Editing an antibody Fv against a phage protein

The target is a phage protein, whose residues appear without a prefix: MAKNIHIGLSPLTGTIFAGPARPMKGGPDGAMQFTGEKVDVTAQCLAAVAQKLVDEDRIISWSLPDGIVLQLRADYVEAKNHD

The starting Fv, with heavy (H:) and light (L:) chains each numbered sequentially: VH: QVQLQESGPGLVKPSETLSLTCTVSGGDDDHVDNVWGWIRQPPGKGLEWIGSIEDDDGTAYNPSLKSRVTISVDTSKNQFSLKMNSMTAADTAVYYCAREIHLTILTDGFHQAYFVEYWGQGTLVTVSS VL: QSALTQPPSVSGAPGQRVAISCTGSSANIGSRYYFHWYQQLPRTAPKLLIYGNNYRPSGVPDRFSGSQSGTSASLVITGLQPEDEADYFCQSWESSSKASVFGTGTKVTVL

Here is the predicted structure of the unmutated complex.
Amino acid sequence: MAKNIHIGLSPLTGTIFAGPARPMKGGPDGAMQFTGEKVDVTAQCLAAVAQKLVDEDRIISWSLPDGIVLQLRADYVEAKNHD
Amino acid sequence: QVQLQESGPGLVKPSETLSLTCTVSGGDDDHVDNVWGWIRQPPGKGLEWIGSIEDDDGTAYNPSLKSRVTISVDTSKNQFSLKMNSMTAADTAVYYCAREIHLTILTDGFHQAYFVEYWGQGTLVTVSS
Amino acid sequence: QSALTQPPSVSGAPGQRVAISCTGSSANIGSRYYFHWYQQLPRTAPKLLIYGNNYRPSGVPDRFSGSQSGTSASLVITGLQPEDEADYFCQSWESSSKASVFGTGTKVTVL
């Protein structure tokens, strides 16, 4: 079995899954369906990405249709006292 | 090809709980990311999504119904179910179970799709005293 | 009130072209979300007709086609046939409510 691990996002729940997958037959390019055990990796992925962005002082941007830009960033902020 | 069959009572009294089961048969798919759904259609009217469940128990519900709906799956019996509390006359409808496909494309464009691949035949549920 | 509005009816003679619009009422329906279409023959369950804007499942004739522009979608039937007389529903995802949304439905009449 190959080590092809797909990272996918459930549009239903927003959960990030990792697992083996294949391209969807007759579907759009890039569409994938999981074929084996998939694991919820949401917390792990978010934590790893947040640490990477802060360590690299980096903002990632995607240009979307209609002039919209999607940005991903992470920052340390001080905790609020008594909250 | 996947076949879906609804079962449950056709008549429910006001304020009581509707309980429906969908039995899944057939199919030769090699995937494990099944999504199961419930949709209803009042007589002579349009379609309303009730909610969906993934095989690993992830759920989403129509916000207008969420407080009184529970969907569950039993993969060992190839079944999933709908419970809807506090039924009223407005809940009279044909209830369909469904297999759904979710597409997430995280490459350029970030497209998402959420559609019903297969529908059950539907079962009429009437809410009447 | 549906976030996806369709005309209540359209009609055409056999062999003609008809188009059914599906108009989103919110920016949260549209360019990032594919549109899907279902055909419902009288007294039957709906059936998937078009998914991902323009993909046809096996068995759906190529006279059915779909497209998307922004928050709106269109289903086109060319070479209209008597058996195409049915109700047609669009569907998409409404992100702010996190809900699957069906259009109001369009009855196609073949004259």

Every structure here is predicted, and every outcome is a computed assessment of the interface, with nothing measured experimentally.

What happens when H:L103S puts a small polar residue in place of a leucine in CDR-H3?

Result: The modelled interface deteriorates, and the starting design remains the reference. H:Leu103 only grazes the target's Pro11, Met24 and Ala31. The mutant cannot be placed on the target with confidence, so its contacts offer no reliable explanation.

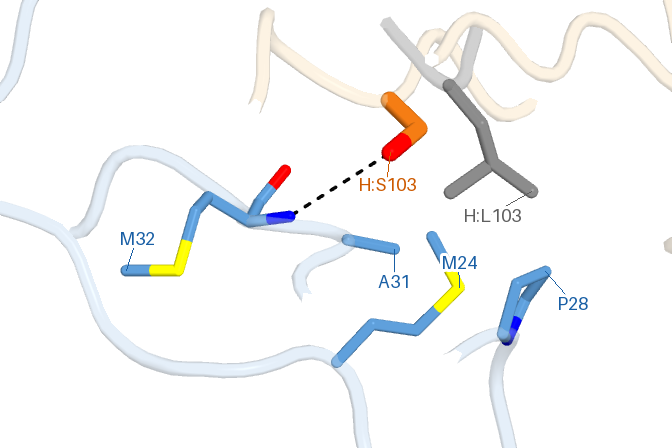
H:L103S is shown with the old side chain in gray, the new one in orange, and target Met24, Pro28, Ala31 and Met32 in blue. The close-ups each come from a single predicted structure, whose polar contacts are dashed; the text counts only contacts that most of the models share.

How does CDR-H2 respond to an added acid, in H:G58D?

Result: The modelled interface deteriorates. The glycine skims Leu12 and Thr13, whereas the aspartate rests against Thr13, and H:Glu54 gains a salt bridge to Lys38. These gains do not explain the outcome; the loop may need glycine's backbone freedom.

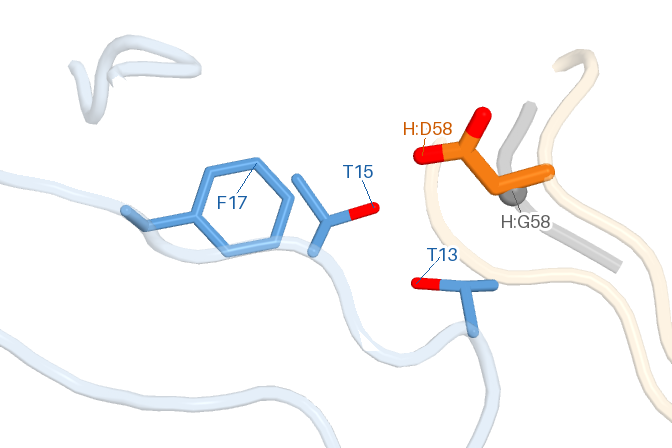
H:G58D is shown beside target Thr13, Thr15 and Phe17.

Suppose H:L103N brings an amide to CDR-H3 while L:Y34W enlarges a ring in CDR-L1. What follows?

Result: Together they make the modelled interface deteriorate. H:Asn103 meets Ala31 and hydrogen-bonds to the Met32 backbone, while L:Trp34 keeps the tyrosine's contact with Pro28. Considering the serine mutant too, H:103 may prefer a nonpolar side chain, although the tryptophan could be responsible here.

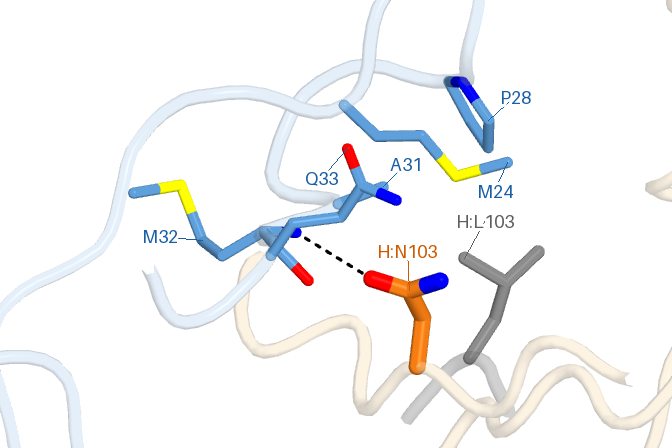
H:L103N is shown among target Met24, Pro28, Ala31, Met32 and Gln33.

What does an extra hydroxyl in CDR-H2, from H:A60S, do?

Result: The modelled interface is essentially unchanged, and the reference keeps its alanine. Both residues lie against Leu12, which suggests that either small side chain fits there.

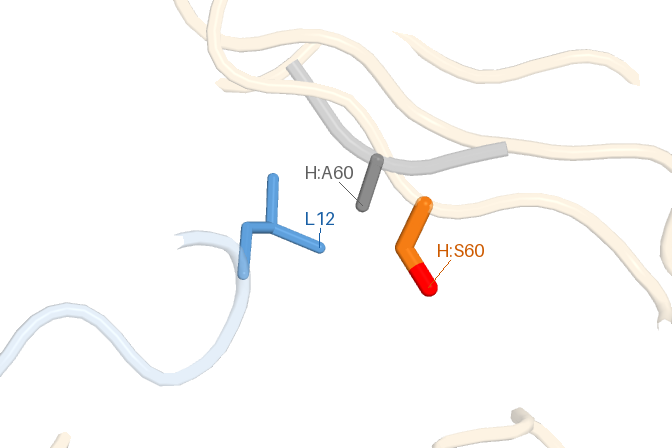
H:A60S is shown next to target Leu12.

What if H:D33Q removes a charge from CDR-H1 and H:G58L adds bulk to CDR-H2?

Result: The modelled interface deteriorates. H:Asp33 touches Phe34 and hydrogen-bonds to its backbone, but the glutamine finds no lasting partner. H:Leu58 reaches Thr13, Thr15 and Phe17. Losing either the Phe34 contact or the flexible glycine could outweigh that new packing.

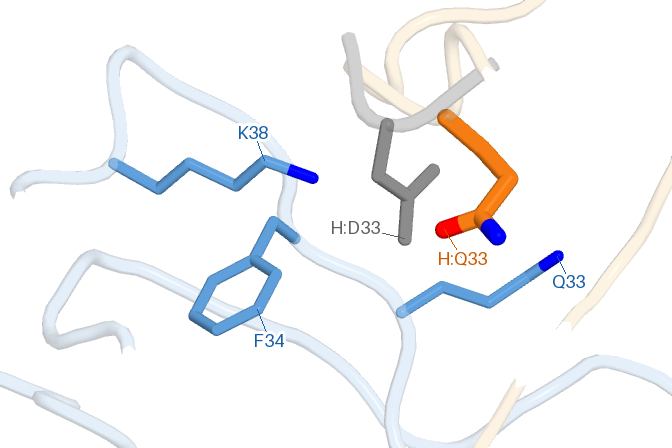
H:D33Q is shown near target Gln33, Phe34 and Lys38.

How does CDR-H3 fare with H:D108P and H:Y114L together?

Result: The modelled interface improves greatly, and this mutant becomes the reference. H:Asp108 has no stable contact, whereas the proline sits against Trp62. H:Tyr114 only brushes Leu12, whereas the leucine meets Pro11. Nearby, H:Thr104 moves its hydrogen bond from the backbone of Leu9 to that of Met32, and L:Trp93 reaches Leu12. Both new side chains plausibly suit these nonpolar surfaces, and proline may also stiffen the loop, but neither edit can be credited alone.

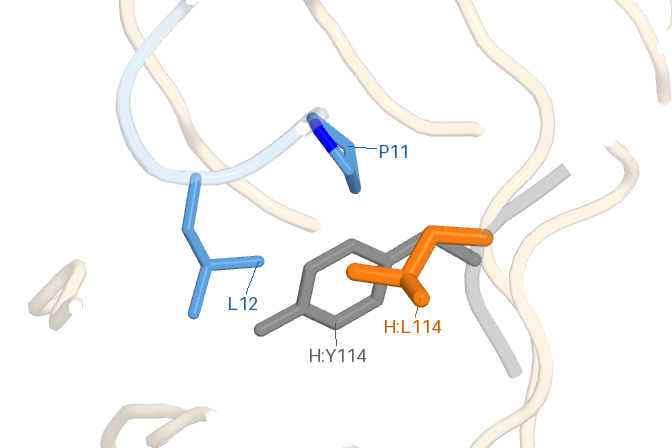
H:Y114L is shown with target Pro11 and Leu12.

Next to that proline, what comes of giving glycine a branched side chain with H:G109I?

Result: The modelled interface deteriorates sharply. H:Gly109 lies just within reach of Leu64 and Leu70. Isoleucine presses on Trp62 and Leu70, but H:Thr104 loses its bond to Met32, H:Ile101 leaves Met24 and H:Leu103 leaves Pro28. The local packing seems to come at the expense of the loop's overall fit.

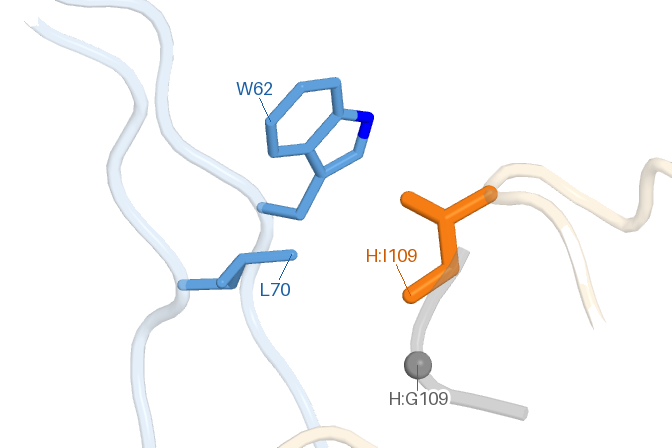
H:G109I is shown by target Trp62 and Leu70, with the old binder laid onto the new pose.

And a polar residue there, H:G109Q, combined with H:V32M in CDR-H1?

Result: Again there is a large deterioration in the modelled interface. Glutamine contacts Leu64, while the bond from H:Thr104 to target Met32 and the contact of H:Leu114 with Pro11 disappear. H:Met32 keeps valine's backbone hydrogen bond to Phe34 and its contact with Gly36, but no longer packs against Phe34 or Thr35. Replacing the glycine may be enough to explain this, though the edits are not separated.

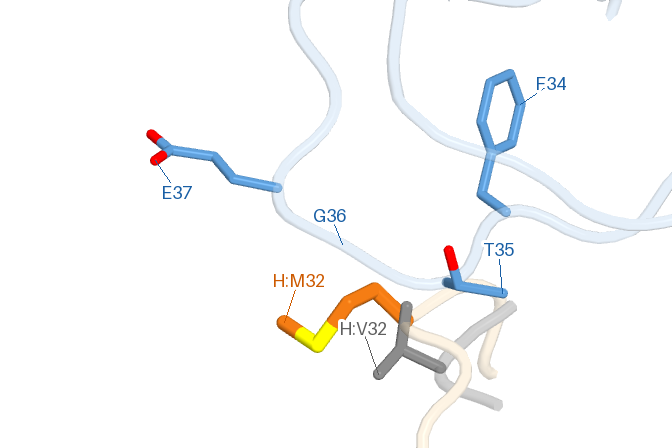
H:V32M is shown alongside target Phe34, Thr35, Gly36 and Glu37.

What does a positive charge in CDR-H3, from H:L106R, bring?

Result: The modelled interface deteriorates. The leucine leans on target Leu9, while arginine merely skims Gly30, and H:Thr104 loses its Met32 bond. A charged group is probably a poor partner for the hydrocarbon side chain of Leu9.

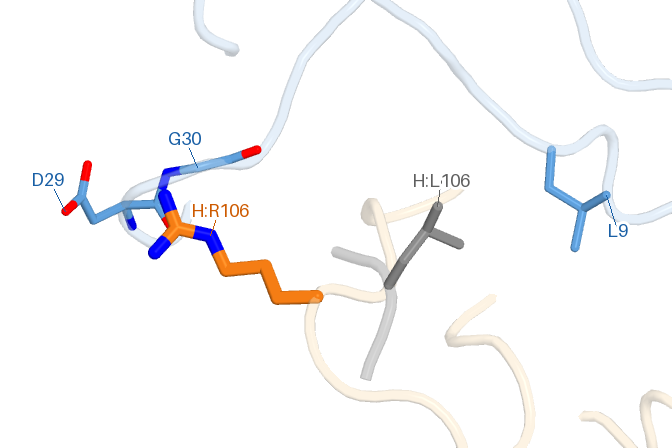
H:L106R is shown with target Leu9, Asp29 and Gly30.

Over in CDR-L1, how does L:G30I play out?

Result: This edit makes the modelled interface deteriorate. Glycine lightly touches Leu64 and Ile68, and isoleucine settles against Leu64. That looks like a reasonable hydrophobic match, so the contacts leave the outcome unexplained.

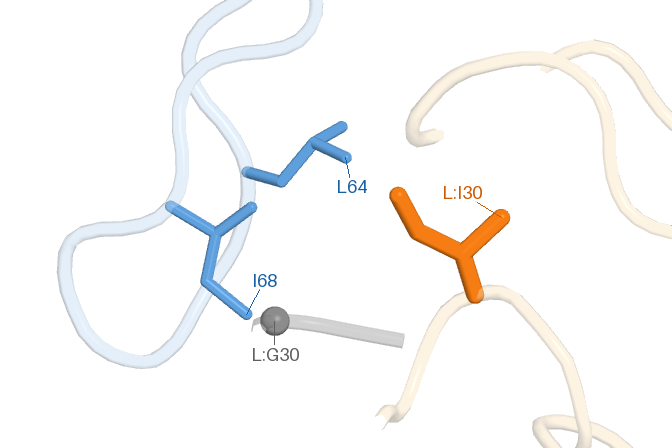
L:G30I is shown near target Leu64 and Ile68, with the old binder laid onto the new pose.

What if H:E54S takes an acid out of CDR-H2 while L:Y55E puts one into CDR-L2?

Result: The modelled interface deteriorates. H:Glu54 hydrogen-bonds to Ser10 and lies against Leu12; serine hardly reaches Leu12, although H:Asp57 now bonds to Ser10 and Thr13. L:Glu55 touches Gly26 in place of the tyrosine's contact with Pro28, which H:Leu103 and H:Ile105 also leave. Uncovering that proline may be the cost, but either edit could contribute.

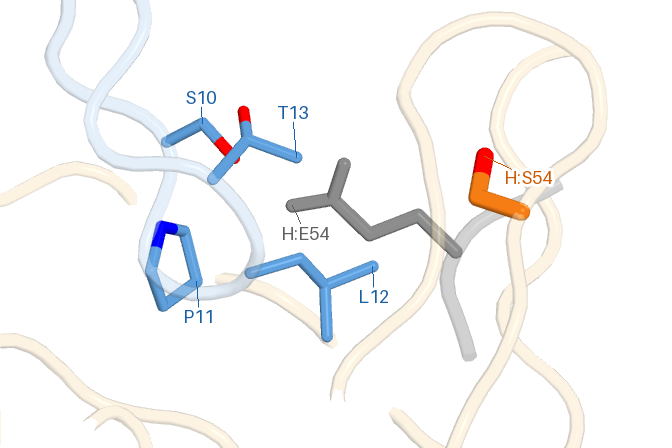
H:E54S is shown beside target Ser10, Pro11, Leu12 and Thr13.

How are tyrosines received in CDR-H1 and CDR-H2, with H:D33Y and H:S52Y?

Result: The modelled interface deteriorates severely. In the reference, H:Asp33 contacts Phe34 and forms a salt bridge with Lys38; tyrosine touches both but cannot pair charges. H:Tyr52 makes less contact with Leu12 than serine does, H:Val32 loses its backbone bond to Phe34, and H:Leu106 leaves Leu9. One or both rings may be too bulky.

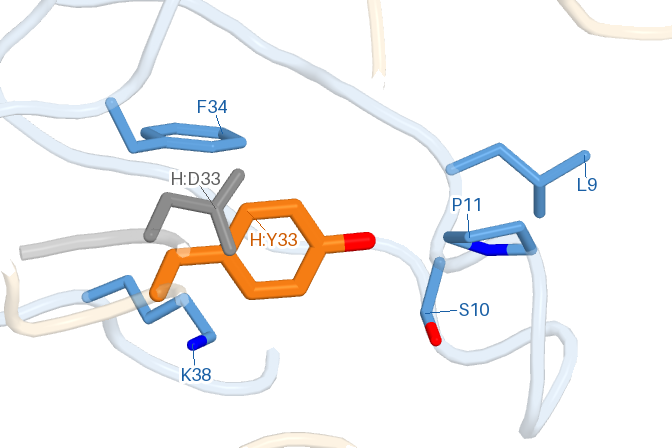
H:D33Y is shown among target Leu9, Ser10, Pro11, Phe34 and Lys38.

Back in CDR-L1, what about a small polar side chain, L:G30T?

Result: With threonine, the modelled interface deteriorates. Glycine's faint contacts with Leu64 and Ile68 give way to nothing persistent, and CDR-H3 loses the H:Thr104 bond to Met32 and the H:Leu106 contact with Leu9. Threonine and isoleucine both branch close to the backbone, which CDR-L1 may accommodate poorly.

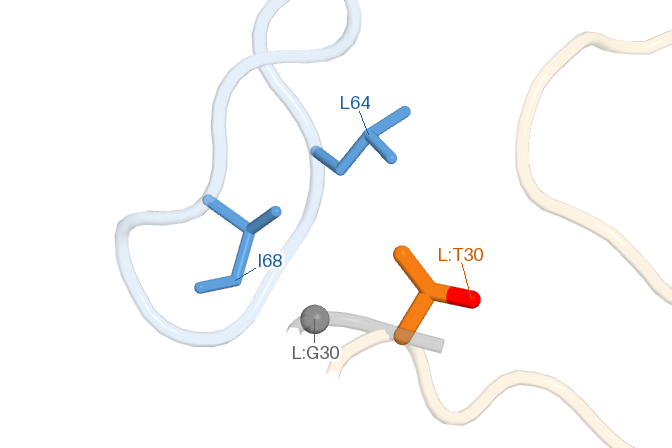
L:G30T is shown with target Leu64 and Ile68.

What do leucines do in CDR-H2 and the light-chain framework, through H:A60L and L:Y51L?

Result: The modelled interface deteriorates. H:Leu60 engages Leu12 more fully than alanine, but H:Glu54 and L:Trp93 lose their hold on it. L:Leu51 meets Pro28 but cannot supply the tyrosine's hydrogen bond to the Gly26 backbone. Crowding around Leu12 and the missing hydroxyl are both plausible causes.

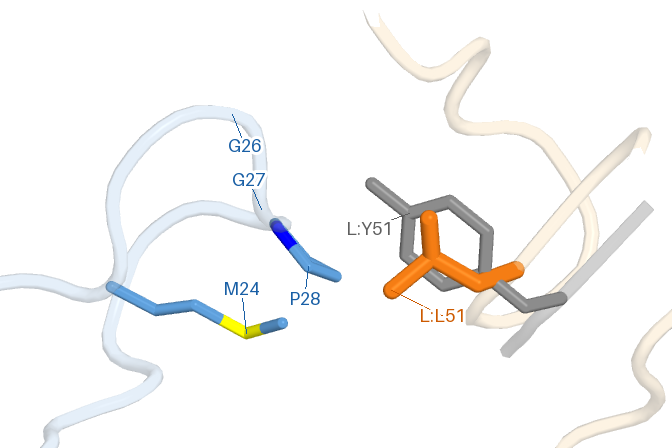
L:Y51L is shown by target Met24, Gly26, Gly27 and Pro28.

What does a leucine in place of glycine, H:G109L, do in CDR-H3?

Result: The modelled interface deteriorates greatly. Leucine rests on Leu64, which glycine only grazes, but H:Leu106 leaves Leu9 and H:Val32 loses its backbone bond to Phe34. As with isoleucine, a side chain here appears to disturb the wider fit.

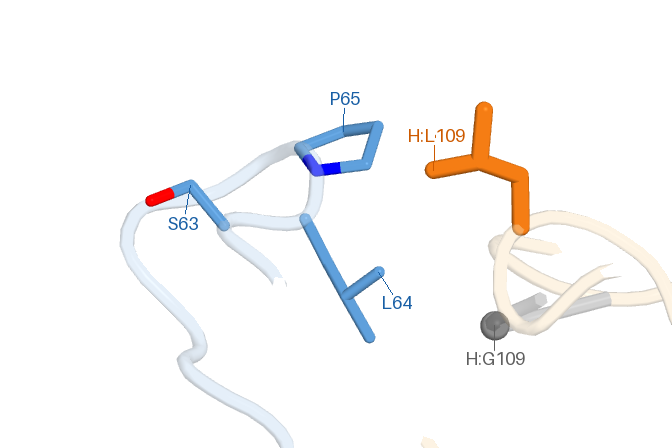
H:G109L is shown near target Ser63, Leu64 and Pro65, with the old binder laid onto the new pose.

What happens when H:D33L swaps a CDR-H1 acid for a nonpolar residue of similar shape?

Result: The modelled interface improves, and the edit joins H:D108P and H:Y114L in the reference. Leucine keeps the Phe34 contact and gives up the salt bridge to Lys38, which H:Glu54 takes over. H:Asp57 gains hydrogen bonds to Ser10 and Thr13, though H:Val32 loses its backbone bond to Phe34. Leucine may suit the phenyl ring because it lacks both glutamine's polarity and tyrosine's bulk.

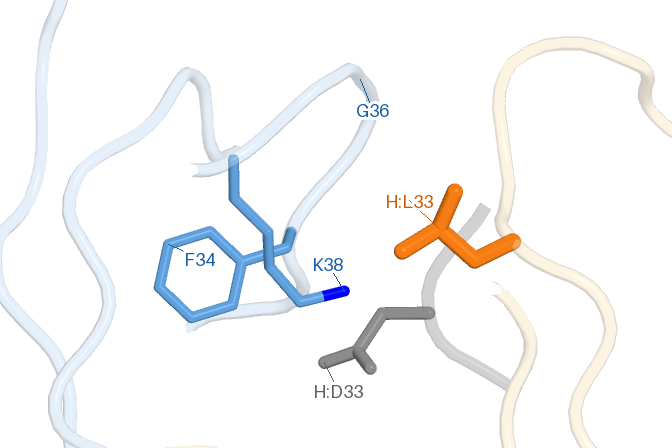
H:D33L is shown with target Phe34, Gly36 and Lys38.

How does exchanging one CDR-H3 ring for another, in H:H102F, turn out?

Result: The modelled interface deteriorates steeply. Histidine sits against Pro11 and Leu12, while phenylalanine contacts Ser10, Pro11 and Phe34, and H:Asp57 loses its bonds to Ser10 and Thr13. The larger, nonpolar ring may disrupt that polar network.

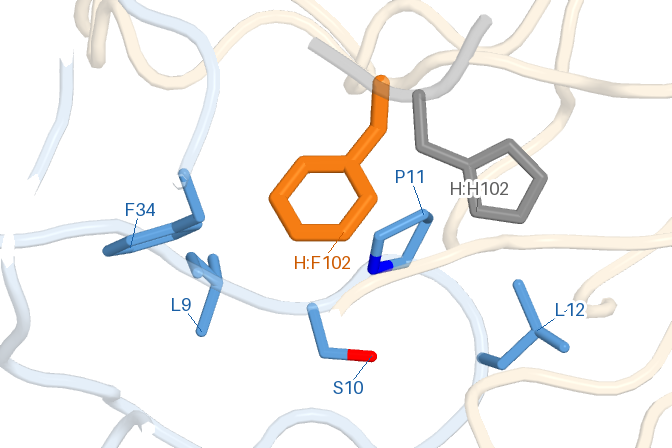
H:H102F is shown among target Leu9, Ser10, Pro11, Leu12 and Phe34.

What about H:S52M in CDR-H2 together with H:G109P in CDR-H3?

Result: A large deterioration of the modelled interface follows. Methionine firms up serine's light contact with Leu12, and proline meets Pro65 instead of Leu64 and Leu70. However, H:His102 leaves Leu12, H:Leu103 leaves Gln33 and H:Thr104 leaves Gly8. This fits a need for glycine at H:109, although methionine may contribute.

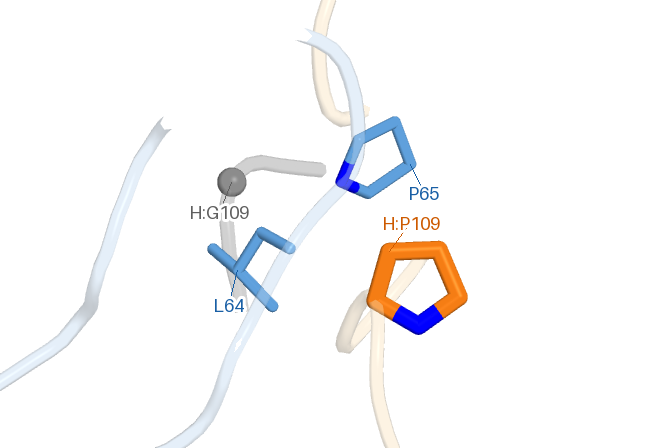
H:G109P is shown by target Leu64 and Pro65, with the old binder laid onto the new pose.

The best design carries H:D33L, H:D108P and H:Y114L, and its confidently modelled interface is greatly improved over the start: VH: QVQLQESGPGLVKPSETLSLTCTVSGGDDDHVLNVWGWIRQPPGKGLEWIGSIEDDDGTAYNPSLKSRVTISVDTSKNQFSLKMNSMTAADTAVYYCAREIHLTILTPGFHQALFVEYWGQGTLVTVSS VL: QSALTQPPSVSGAPGQRVAISCTGSSANIGSRYYFHWYQQLPRTAPKLLIYGNNYRPSGVPDRFSGSQSGTSASLVITGLQPEDEADYFCQSWESSSKASVFGTGTKVTVL

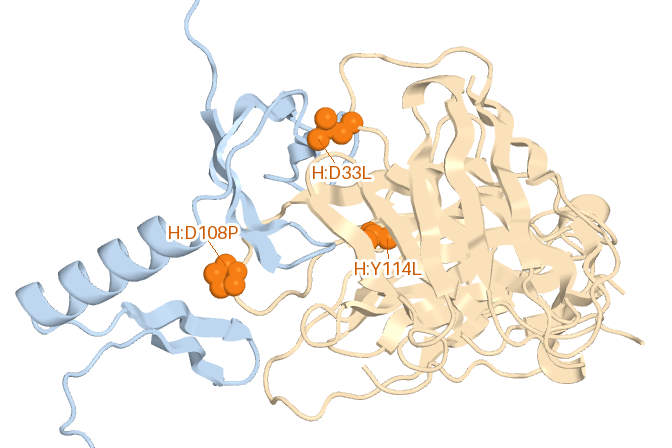
The final complex is shown with the target in pale blue, the binder in pale orange, and side chains that differ from the start as orange spheres.

What, then, does this target want from a binder? The predictions favor a largely nonpolar CDR-H3, with H:Pro108 against Trp62, H:Leu114 and H:His102 at the Pro11 and Leu12 patch, and H:Ile101, H:Leu103 and H:Ile105 across Met24, Pro28 and Ala31. In CDR-H1 they favor a medium-sized hydrophobic residue, H:Leu33, beside Phe34.

The favored polar groups have definite partners. H:Thr104 bonds to the backbones of Leu9 and Met32, H:Glu54 pairs with Lys38, and H:Asp57 bonds to Ser10 and Thr13. L:Tyr51 and L:Tyr55 hold the loop from Met24 to Pro28, while L:Trp93 covers Pro11 and Leu12.

Above all, the predictions disfavor replacing H:Gly109, and they also favor keeping H:Gly58 and L:Gly30. They count against phenylalanine at H:102 and arginine at H:106 and, less certainly, against polar residues at H:103 and bulk at H:52. An added contact is a poor guide by itself, since many mutants gain one while the modelled interface as a whole deteriorates.